Mutations in a minibinder modelled against replication factor A protein 3 from Pucciniales

Target sequence: MDAPTPRINSSMLPNYIGRVVRISGKLISLQTEAVIESTDGGQITVIVAPNSLIGSDTFLEIIGKVESDNTIREMDTCNFGENYDLQLAQAVVEITNNPMFVSKQHPCFDLS

Starting binder sequence: NKFNMEIKIRPEKEDDKYFYFSLEIEVRSPGNTPISFNLKVTIPLKDVKSEKDAEKVVEKMAKKIRKEFAKQ

The site centres on a hydrophobic helical face of the target that carries Leu88, Ala89, Ala91, Val92, Ile95 and Thr96. On one side lie target residues Phe80, Asn83, Tyr84 and Asp85, and on the other Phe101 and the C-terminal tail. The 72-residue binder meets this surface with its strands, loops and helix. All structures and effects on binding described here come from computation, with no experiment behind them.

Each mutant is made from the baseline, the best design up to that point, and compared with it. Mutations are always in the binder, and the residues they contact are the target's.

1. With glutamine in place of Asn1 and asparagine in place of Leu39, the modelled interaction is essentially unchanged. Position 1, in a loop, has no steady contact in either form. On the third strand, Leu39 lies against the target's Phe109 and Leu111, whereas asparagine only grazes Cys108 and Asp110. This hydrophobic contact with the tail appears dispensable, but neither mutation is kept.

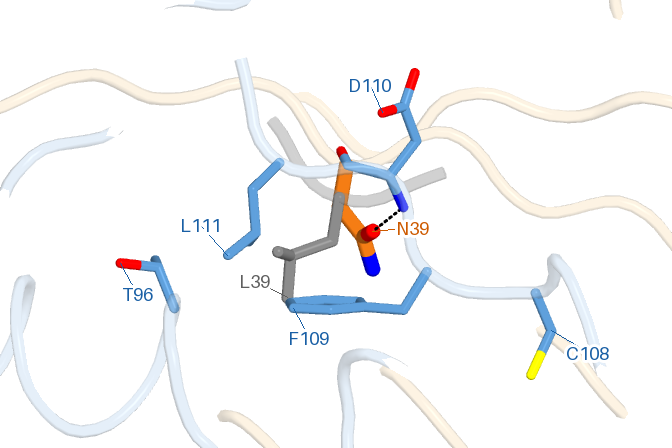
Asparagine (orange) in place of Leu39 (gray), near target residues (blue) Cys108, Phe109, Asp110 and Leu111. Here and below, any dashes link polar atoms that lie close in one sampled model; the text follows the consensus of the predictions, so the two can differ.

2. Glutamate in place of Phe3 and valine in place of Thr42 weaken the modelled interaction. The loop residue Phe3 covers the target's Leu88, while glutamate gives this up and brings a negative charge near Asp85. On the third strand, position 42 loses its backbone hydrogen bond to His106 and its packing on Cys108. The pose shifts, and binder Ser29, Glu68 and Phe69 also lose contacts. Charge repulsion is a plausible cause, though either mutation could contribute.

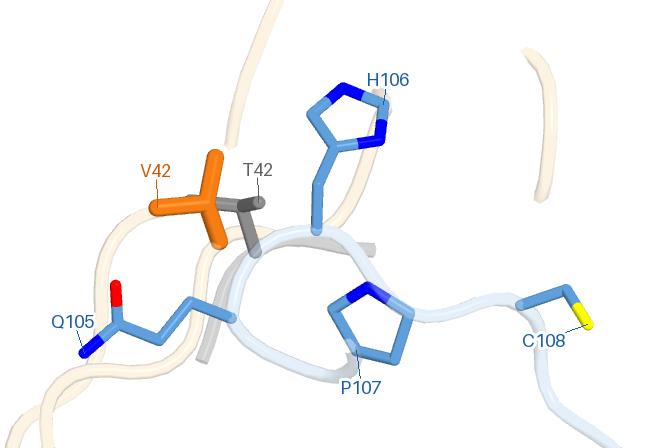
Valine in place of Thr42, with target Gln105, His106, Pro107 and Cys108.

3. The modelled interaction gets stronger with lysine in place of Asp47 and valine in place of Ile65. Loop position 47 goes from no steady contact to a marginal one with the target's Asp110, whose charge suits lysine better. In the helix, valine rests on Phe101 as isoleucine does, and binder Leu39 now reaches that ring too. These small differences do not show which mutation matters. Both enter the baseline.

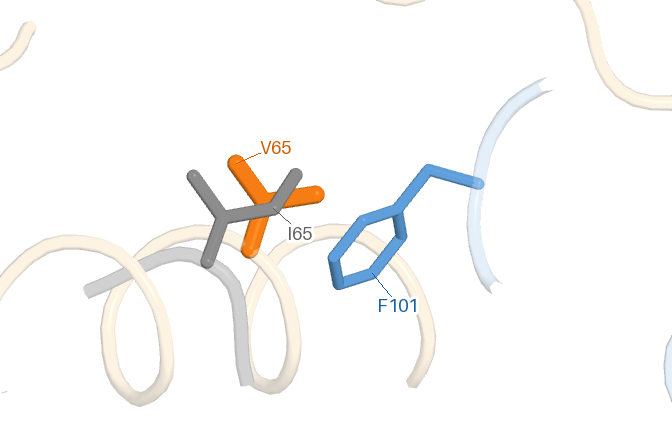
Valine in place of Ile65, beside target Phe101.

4. Alanine in place of Lys40 and histidine in place of Lys47 make no appreciable difference to the modelled interaction. Strand position 40 only skims the target near Phe101 with either side chain, and histidine loses the faint contact with Asp110. Neither lysine seems essential, and the baseline stands.

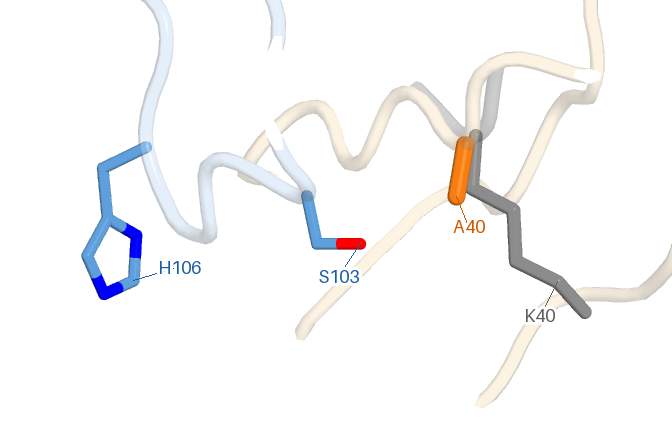
Alanine in place of Lys40, with target Ser103 and His106.

5. A mutant with valine in place of Ile35 and leucine in place of Lys64 has a weaker modelled interaction. Ile35, on the third strand, sits among the target's Tyr84, Leu88, Ala89 and Val92, and the shorter valine misses Ala89 in this model. Helix position 64 lies on Phe101 before and after. Poorer filling of the hydrophobic pocket around position 35 is the likelier explanation.

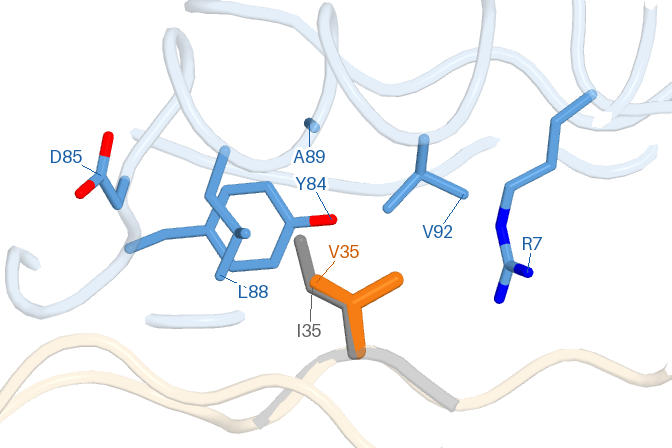
Valine in place of Ile35, among target Tyr84, Leu88, Ala89 and Val92.

6. Tyrosine in place of Lys40, together with methionine in place of Phe69, strengthens the modelled interaction. Tyrosine, like lysine, only brushes the target's Phe101. In the helix, Phe69 contacts Leu88, Ala91, Val92 and Ile95, of which methionine keeps Ala91 and Ile95. Meanwhile, binder Phe37 gains Ile95 and binder Asn1 forms a hydrogen bond to the target's Gln87. The flexible methionine may let its neighbours settle more closely, although its effect is not isolated. Both mutations are carried forward.

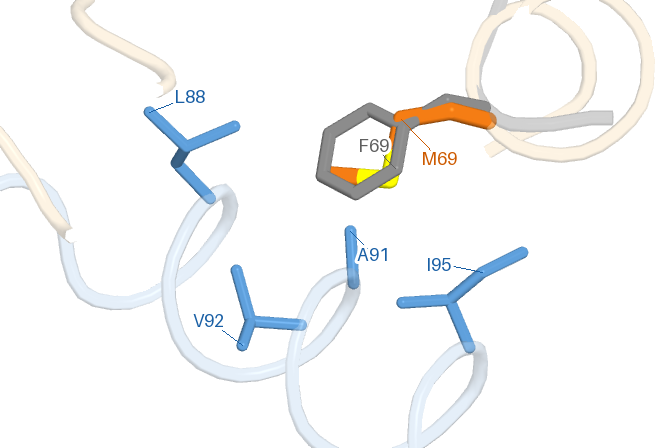
Methionine in place of Phe69, facing target Leu88, Ala91, Val92 and Ile95.

7. The modelled interaction stays about the same with phenylalanine in place of Asn32 and arginine in place of Lys60. At loop position 32, the ring keeps the contacts with the target's Asn83, Tyr84 and Asp85 but cannot hydrogen-bond to the Tyr84 backbone. Binder Thr33 also leaves Phe80, and Arg60, in the helix, gains only a glancing contact with Leu111. The ring's larger surface may offset the lost bond. The baseline is retained.

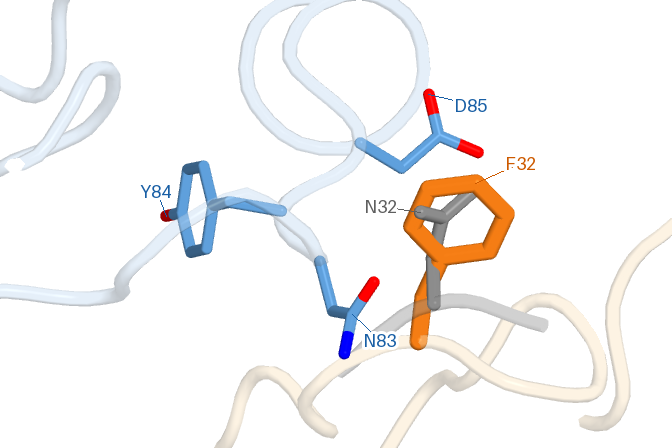
Phenylalanine in place of Asn32, against target Asn83, Tyr84 and Asp85.

8. With asparagine in place of Ser29 and leucine in place of Ile35, the modelled interaction gets weaker. Loop position 29 keeps its hydrogen bond to the target's Asp85 but no longer packs against it. Binder Asn32 also loses Asp85, and the bond from binder Asn1 to Gln87 disappears. Leucine reaches the same residues as isoleucine, so the cost may lie in its different branching or in a disturbed loop.

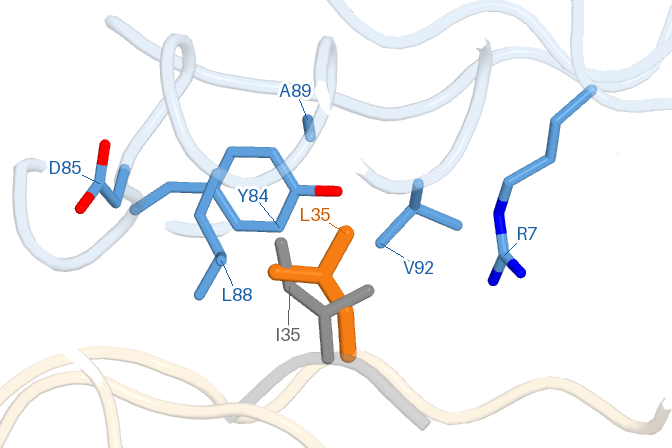
Leucine in place of Ile35, among target Tyr84, Leu88, Ala89 and Val92.

9. Glutamine in place of Phe3 and alanine in place of Arg28 give a weaker modelled interaction. Glutamine still lies on the target's Leu88, which position 28, on the second strand, hardly reaches in either form. Binder Val65 gains Ile95, while Asn1 loses its bond to Gln87. As in mutant 2, a polar residue at position 3 accompanies a loss, suggesting that Leu88 is better covered by a nonpolar one.

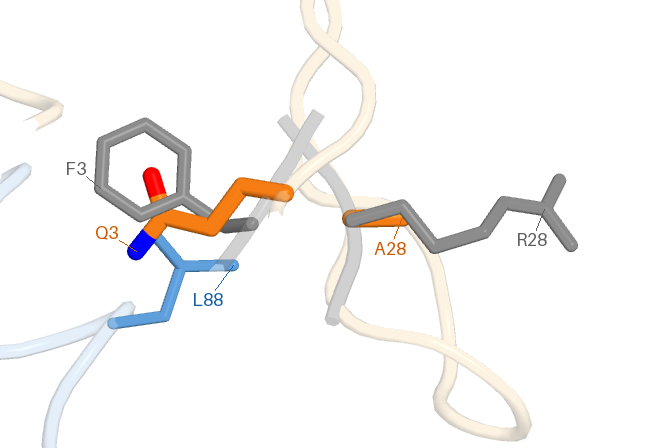
Glutamine in place of Phe3 and alanine in place of Arg28, near target Leu88.

10. Glutamate in place of Asn38 and leucine in place of Gln72 leave the modelled interaction much as it is. Strand position 38 has no steady contact before or after. At the binder's C-terminus, leucine adds the target's Ile95 to existing contacts with Ala91 and Glu94, and binder Val57 gains Leu111. This extra packing at the margins brings no evident benefit and is not adopted.

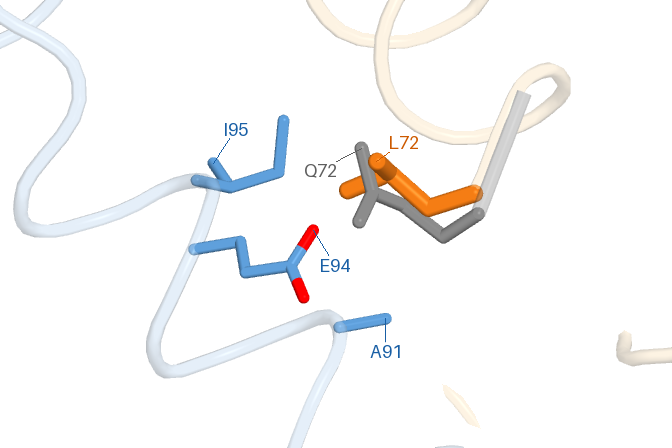
Leucine in place of Gln72, with target Ala91, Glu94 and Ile95.

11. The modelled interaction gets much weaker with glutamate in place of Ile35 and arginine in place of Lys64. Arginine preserves the lysine's contacts with the target's Met100 and Phe101. Glutamate hydrogen-bonds to Tyr84 and still touches it and Val92, but loses Leu88 and Ala89. Putting a charge in this hydrophobic pocket probably costs far more than the new bond returns.

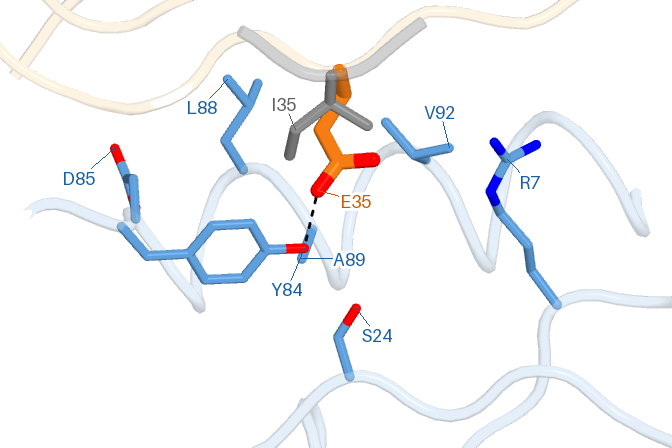
Glutamate in place of Ile35, among target Tyr84, Leu88, Ala89 and Val92.

12. Valine in place of Ile35 and leucine in place of Phe37 sharply weaken the modelled interaction. Valine here retains the isoleucine's partners. On the same strand, Phe37 spans the target's Val92, Ile95 and Thr96, whereas leucine trades Ile95 for Arg7. The pose shifts: binder Leu39 leaves Thr96 and Phe101, and Thr33 bonds to the Phe80 backbone. The drop exceeds that of mutant 5, which also carries Val35, suggesting that the large ring at position 37 helps seat the binder.

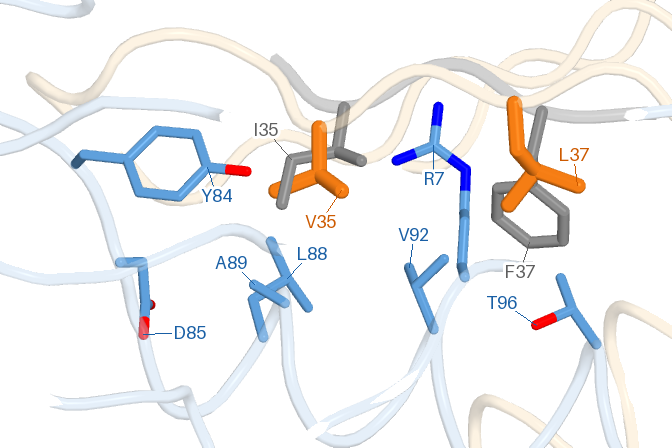
Valine in place of Ile35 and leucine in place of Phe37, with target Arg7, Tyr84, Leu88, Val92 and Thr96.

13. With tyrosine in place of Ser29 and histidine in place of Phe37, the modelled interaction is far weaker. No reliable arrangement of the complex emerges, so the new contacts are unknown. Tyrosine may be too bulky where serine bonds to the target's Asp85, and the polar histidine may be a poor partner for Val92 and Ile95.

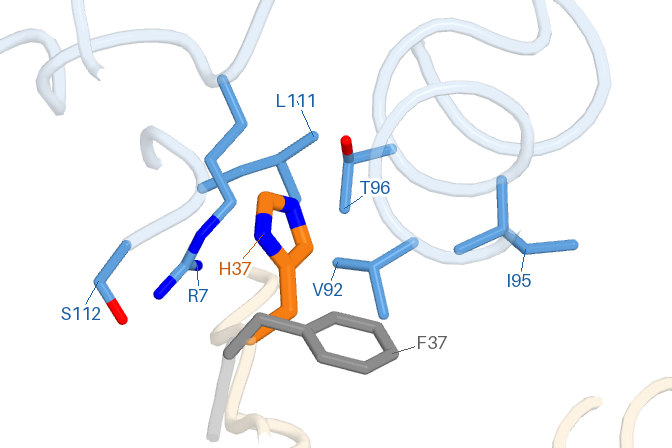
Histidine in place of Phe37, laid onto the baseline's pose near target Val92, Ile95 and Thr96.

14. Isoleucine in place of Phe3 and arginine in place of Thr33 have little effect on the modelled interaction. Isoleucine keeps a nonpolar surface on the target's Leu88. In its loop, arginine holds Phe80 and adds Tyr84, preserving the backbone-to-backbone hydrogen bond with Asn83 but losing the threonine's side-chain bond. Binder Glu68 gains Ile95, and the bond from Asn1 to Gln87 is lost without apparent cost. Neither mutation is kept.

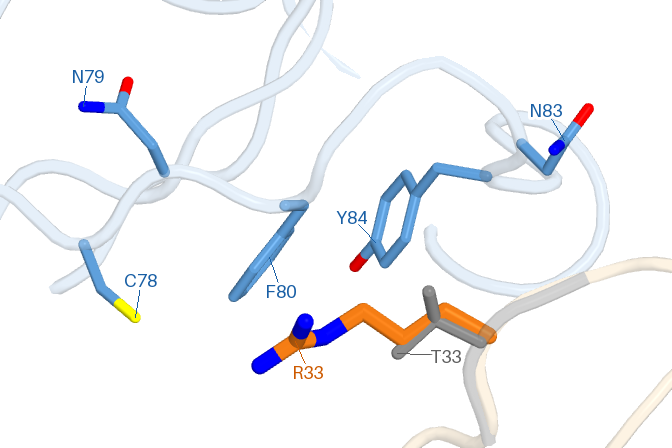
Arginine in place of Thr33, with target Phe80, Asn83 and Tyr84.

15. Lysine in place of Arg28, paired with threonine in place of Ile35, makes the modelled interaction weaker. Position 28 remains at the fringe of the target's Leu88. Threonine hydrogen-bonds to Tyr84 but packs only on Val92, and binder Asn1 again loses Gln87. As with glutamate, a polar bond seems a poor exchange for filling the pocket.

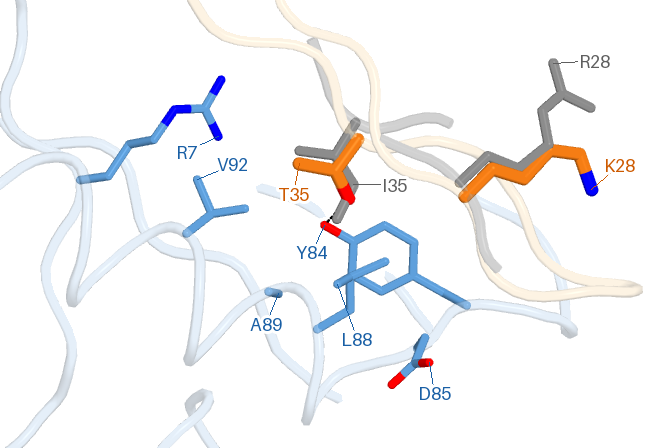
Threonine in place of Ile35 and lysine in place of Arg28, near target Tyr84, Leu88, Ala89 and Val92.

16. The modelled interaction holds steady with glutamate in place of both Tyr40 and Pro44. Position 40 exchanges a light touch on the target's Phe101 for packing on Met1, and position 44, on the same strand, grazes Cys108 instead of His106. These peripheral sites evidently tolerate charge, and the tyrosine from mutant 6 appears replaceable. The baseline does not change.

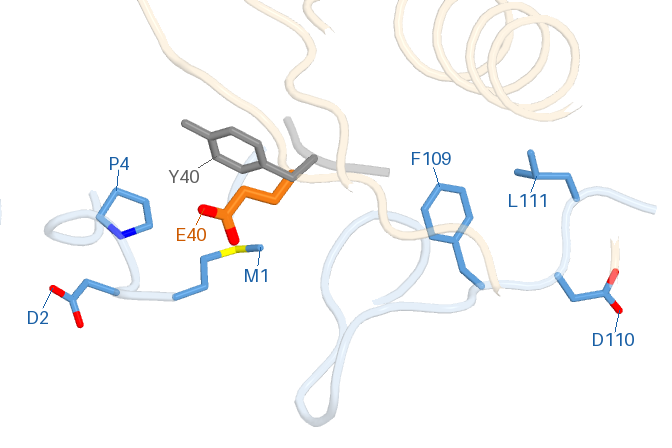
Glutamate in place of Tyr40, near target Met1, Asp2 and Pro4.

17. With isoleucine in place of Val65 and tryptophan in place of Glu68, the modelled interaction is about level with the baseline's. Both helix positions keep the target's Phe101 and gain Ile95, and tryptophan also reaches Glu94. Binder Leu39 moves from Phe101 to Ile95, Lys64 leaves Phe101, and the Gln72 backbone bonds to Gln87. The added bulk seems to redistribute contacts without improving the fit, and the mutant is set aside.

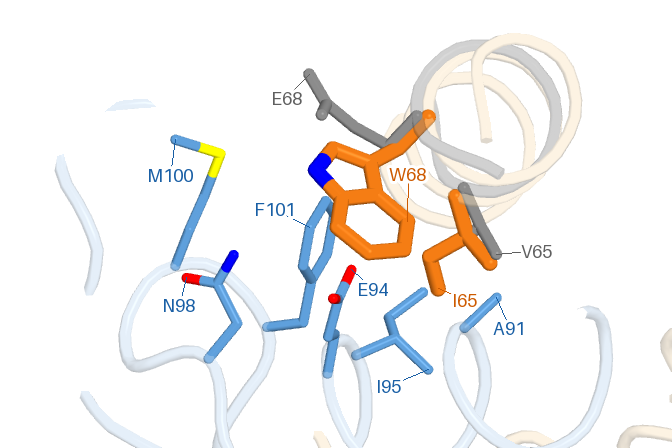
Tryptophan in place of Glu68 and isoleucine in place of Val65, with target Glu94, Ile95 and Phe101.

18. Tyrosine in place of Asn32 and glutamate in place of Asn38 produce no clear change in the modelled interaction. Like phenylalanine in mutant 7, tyrosine covers the target's Asn83, Tyr84 and Asp85 without the bond to the Tyr84 backbone. Position 38 again has no steady partner. Binder Glu68 gains Ile95, while Asn1 loses Gln87 and Thr33 loses Phe80. Position 32 appears to accept a ring without profiting from it, and the baseline stays.

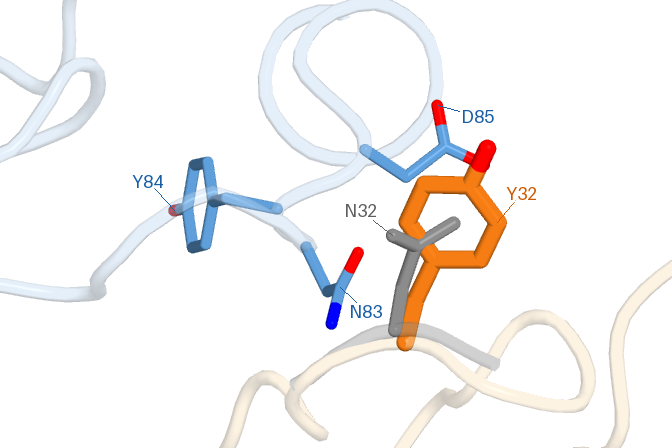
Tyrosine in place of Asn32, against target Asn83, Tyr84 and Asp85.

The best design overall is mutant 6, which carries Tyr40, Lys47, Val65 and Met69. Its modelled interaction is stronger than the starting binder's, and its interface is predicted with confidence.

Final binder sequence: NKFNMEIKIRPEKEDDKYFYFSLEIEVRSPGNTPISFNLYVTIPLKKVKSEKDAEKVVEKMAKKVRKEMAKQ

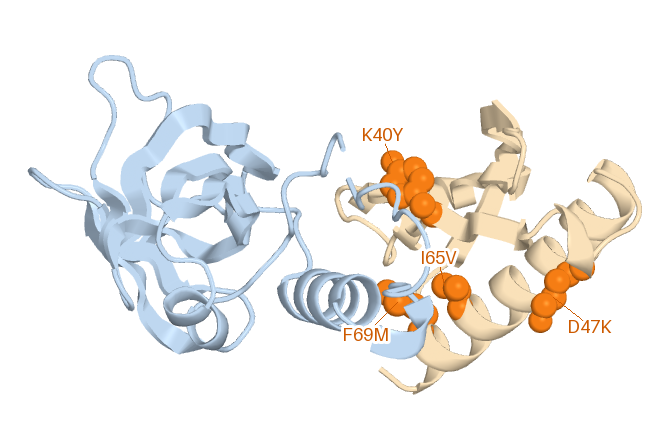
The final complex, with the target pale blue, the binder pale orange and the side chains that differ from the start as orange spheres.

Because mutations come in pairs, preferences at single positions are inferences. The predictions favor a binder that covers the target's helical face with closely fitting nonpolar side chains. Binder positions 35 and 37 appear to carry the interface, with isoleucine among the target's Tyr84, Leu88, Ala89 and Val92, and phenylalanine across Val92, Ile95 and Thr96. Around them, the models favor phenylalanine or isoleucine at position 3 over Leu88, a small hydrogen-bonding serine at 29 beside Asp85, and valine or isoleucine at 65 on Phe101. Methionine at 69 suits Ala91 and Ile95, while binder positions 32, 33, 38, 40, 44 and 72 tolerate change.

The predictions argue against smaller, polar or charged residues at binder positions 35 and 37, bulk at 29, and negative charge near the target's Asp85. They give no reason to add large side chains at the rim, or to trade central hydrophobic packing for a hydrogen bond.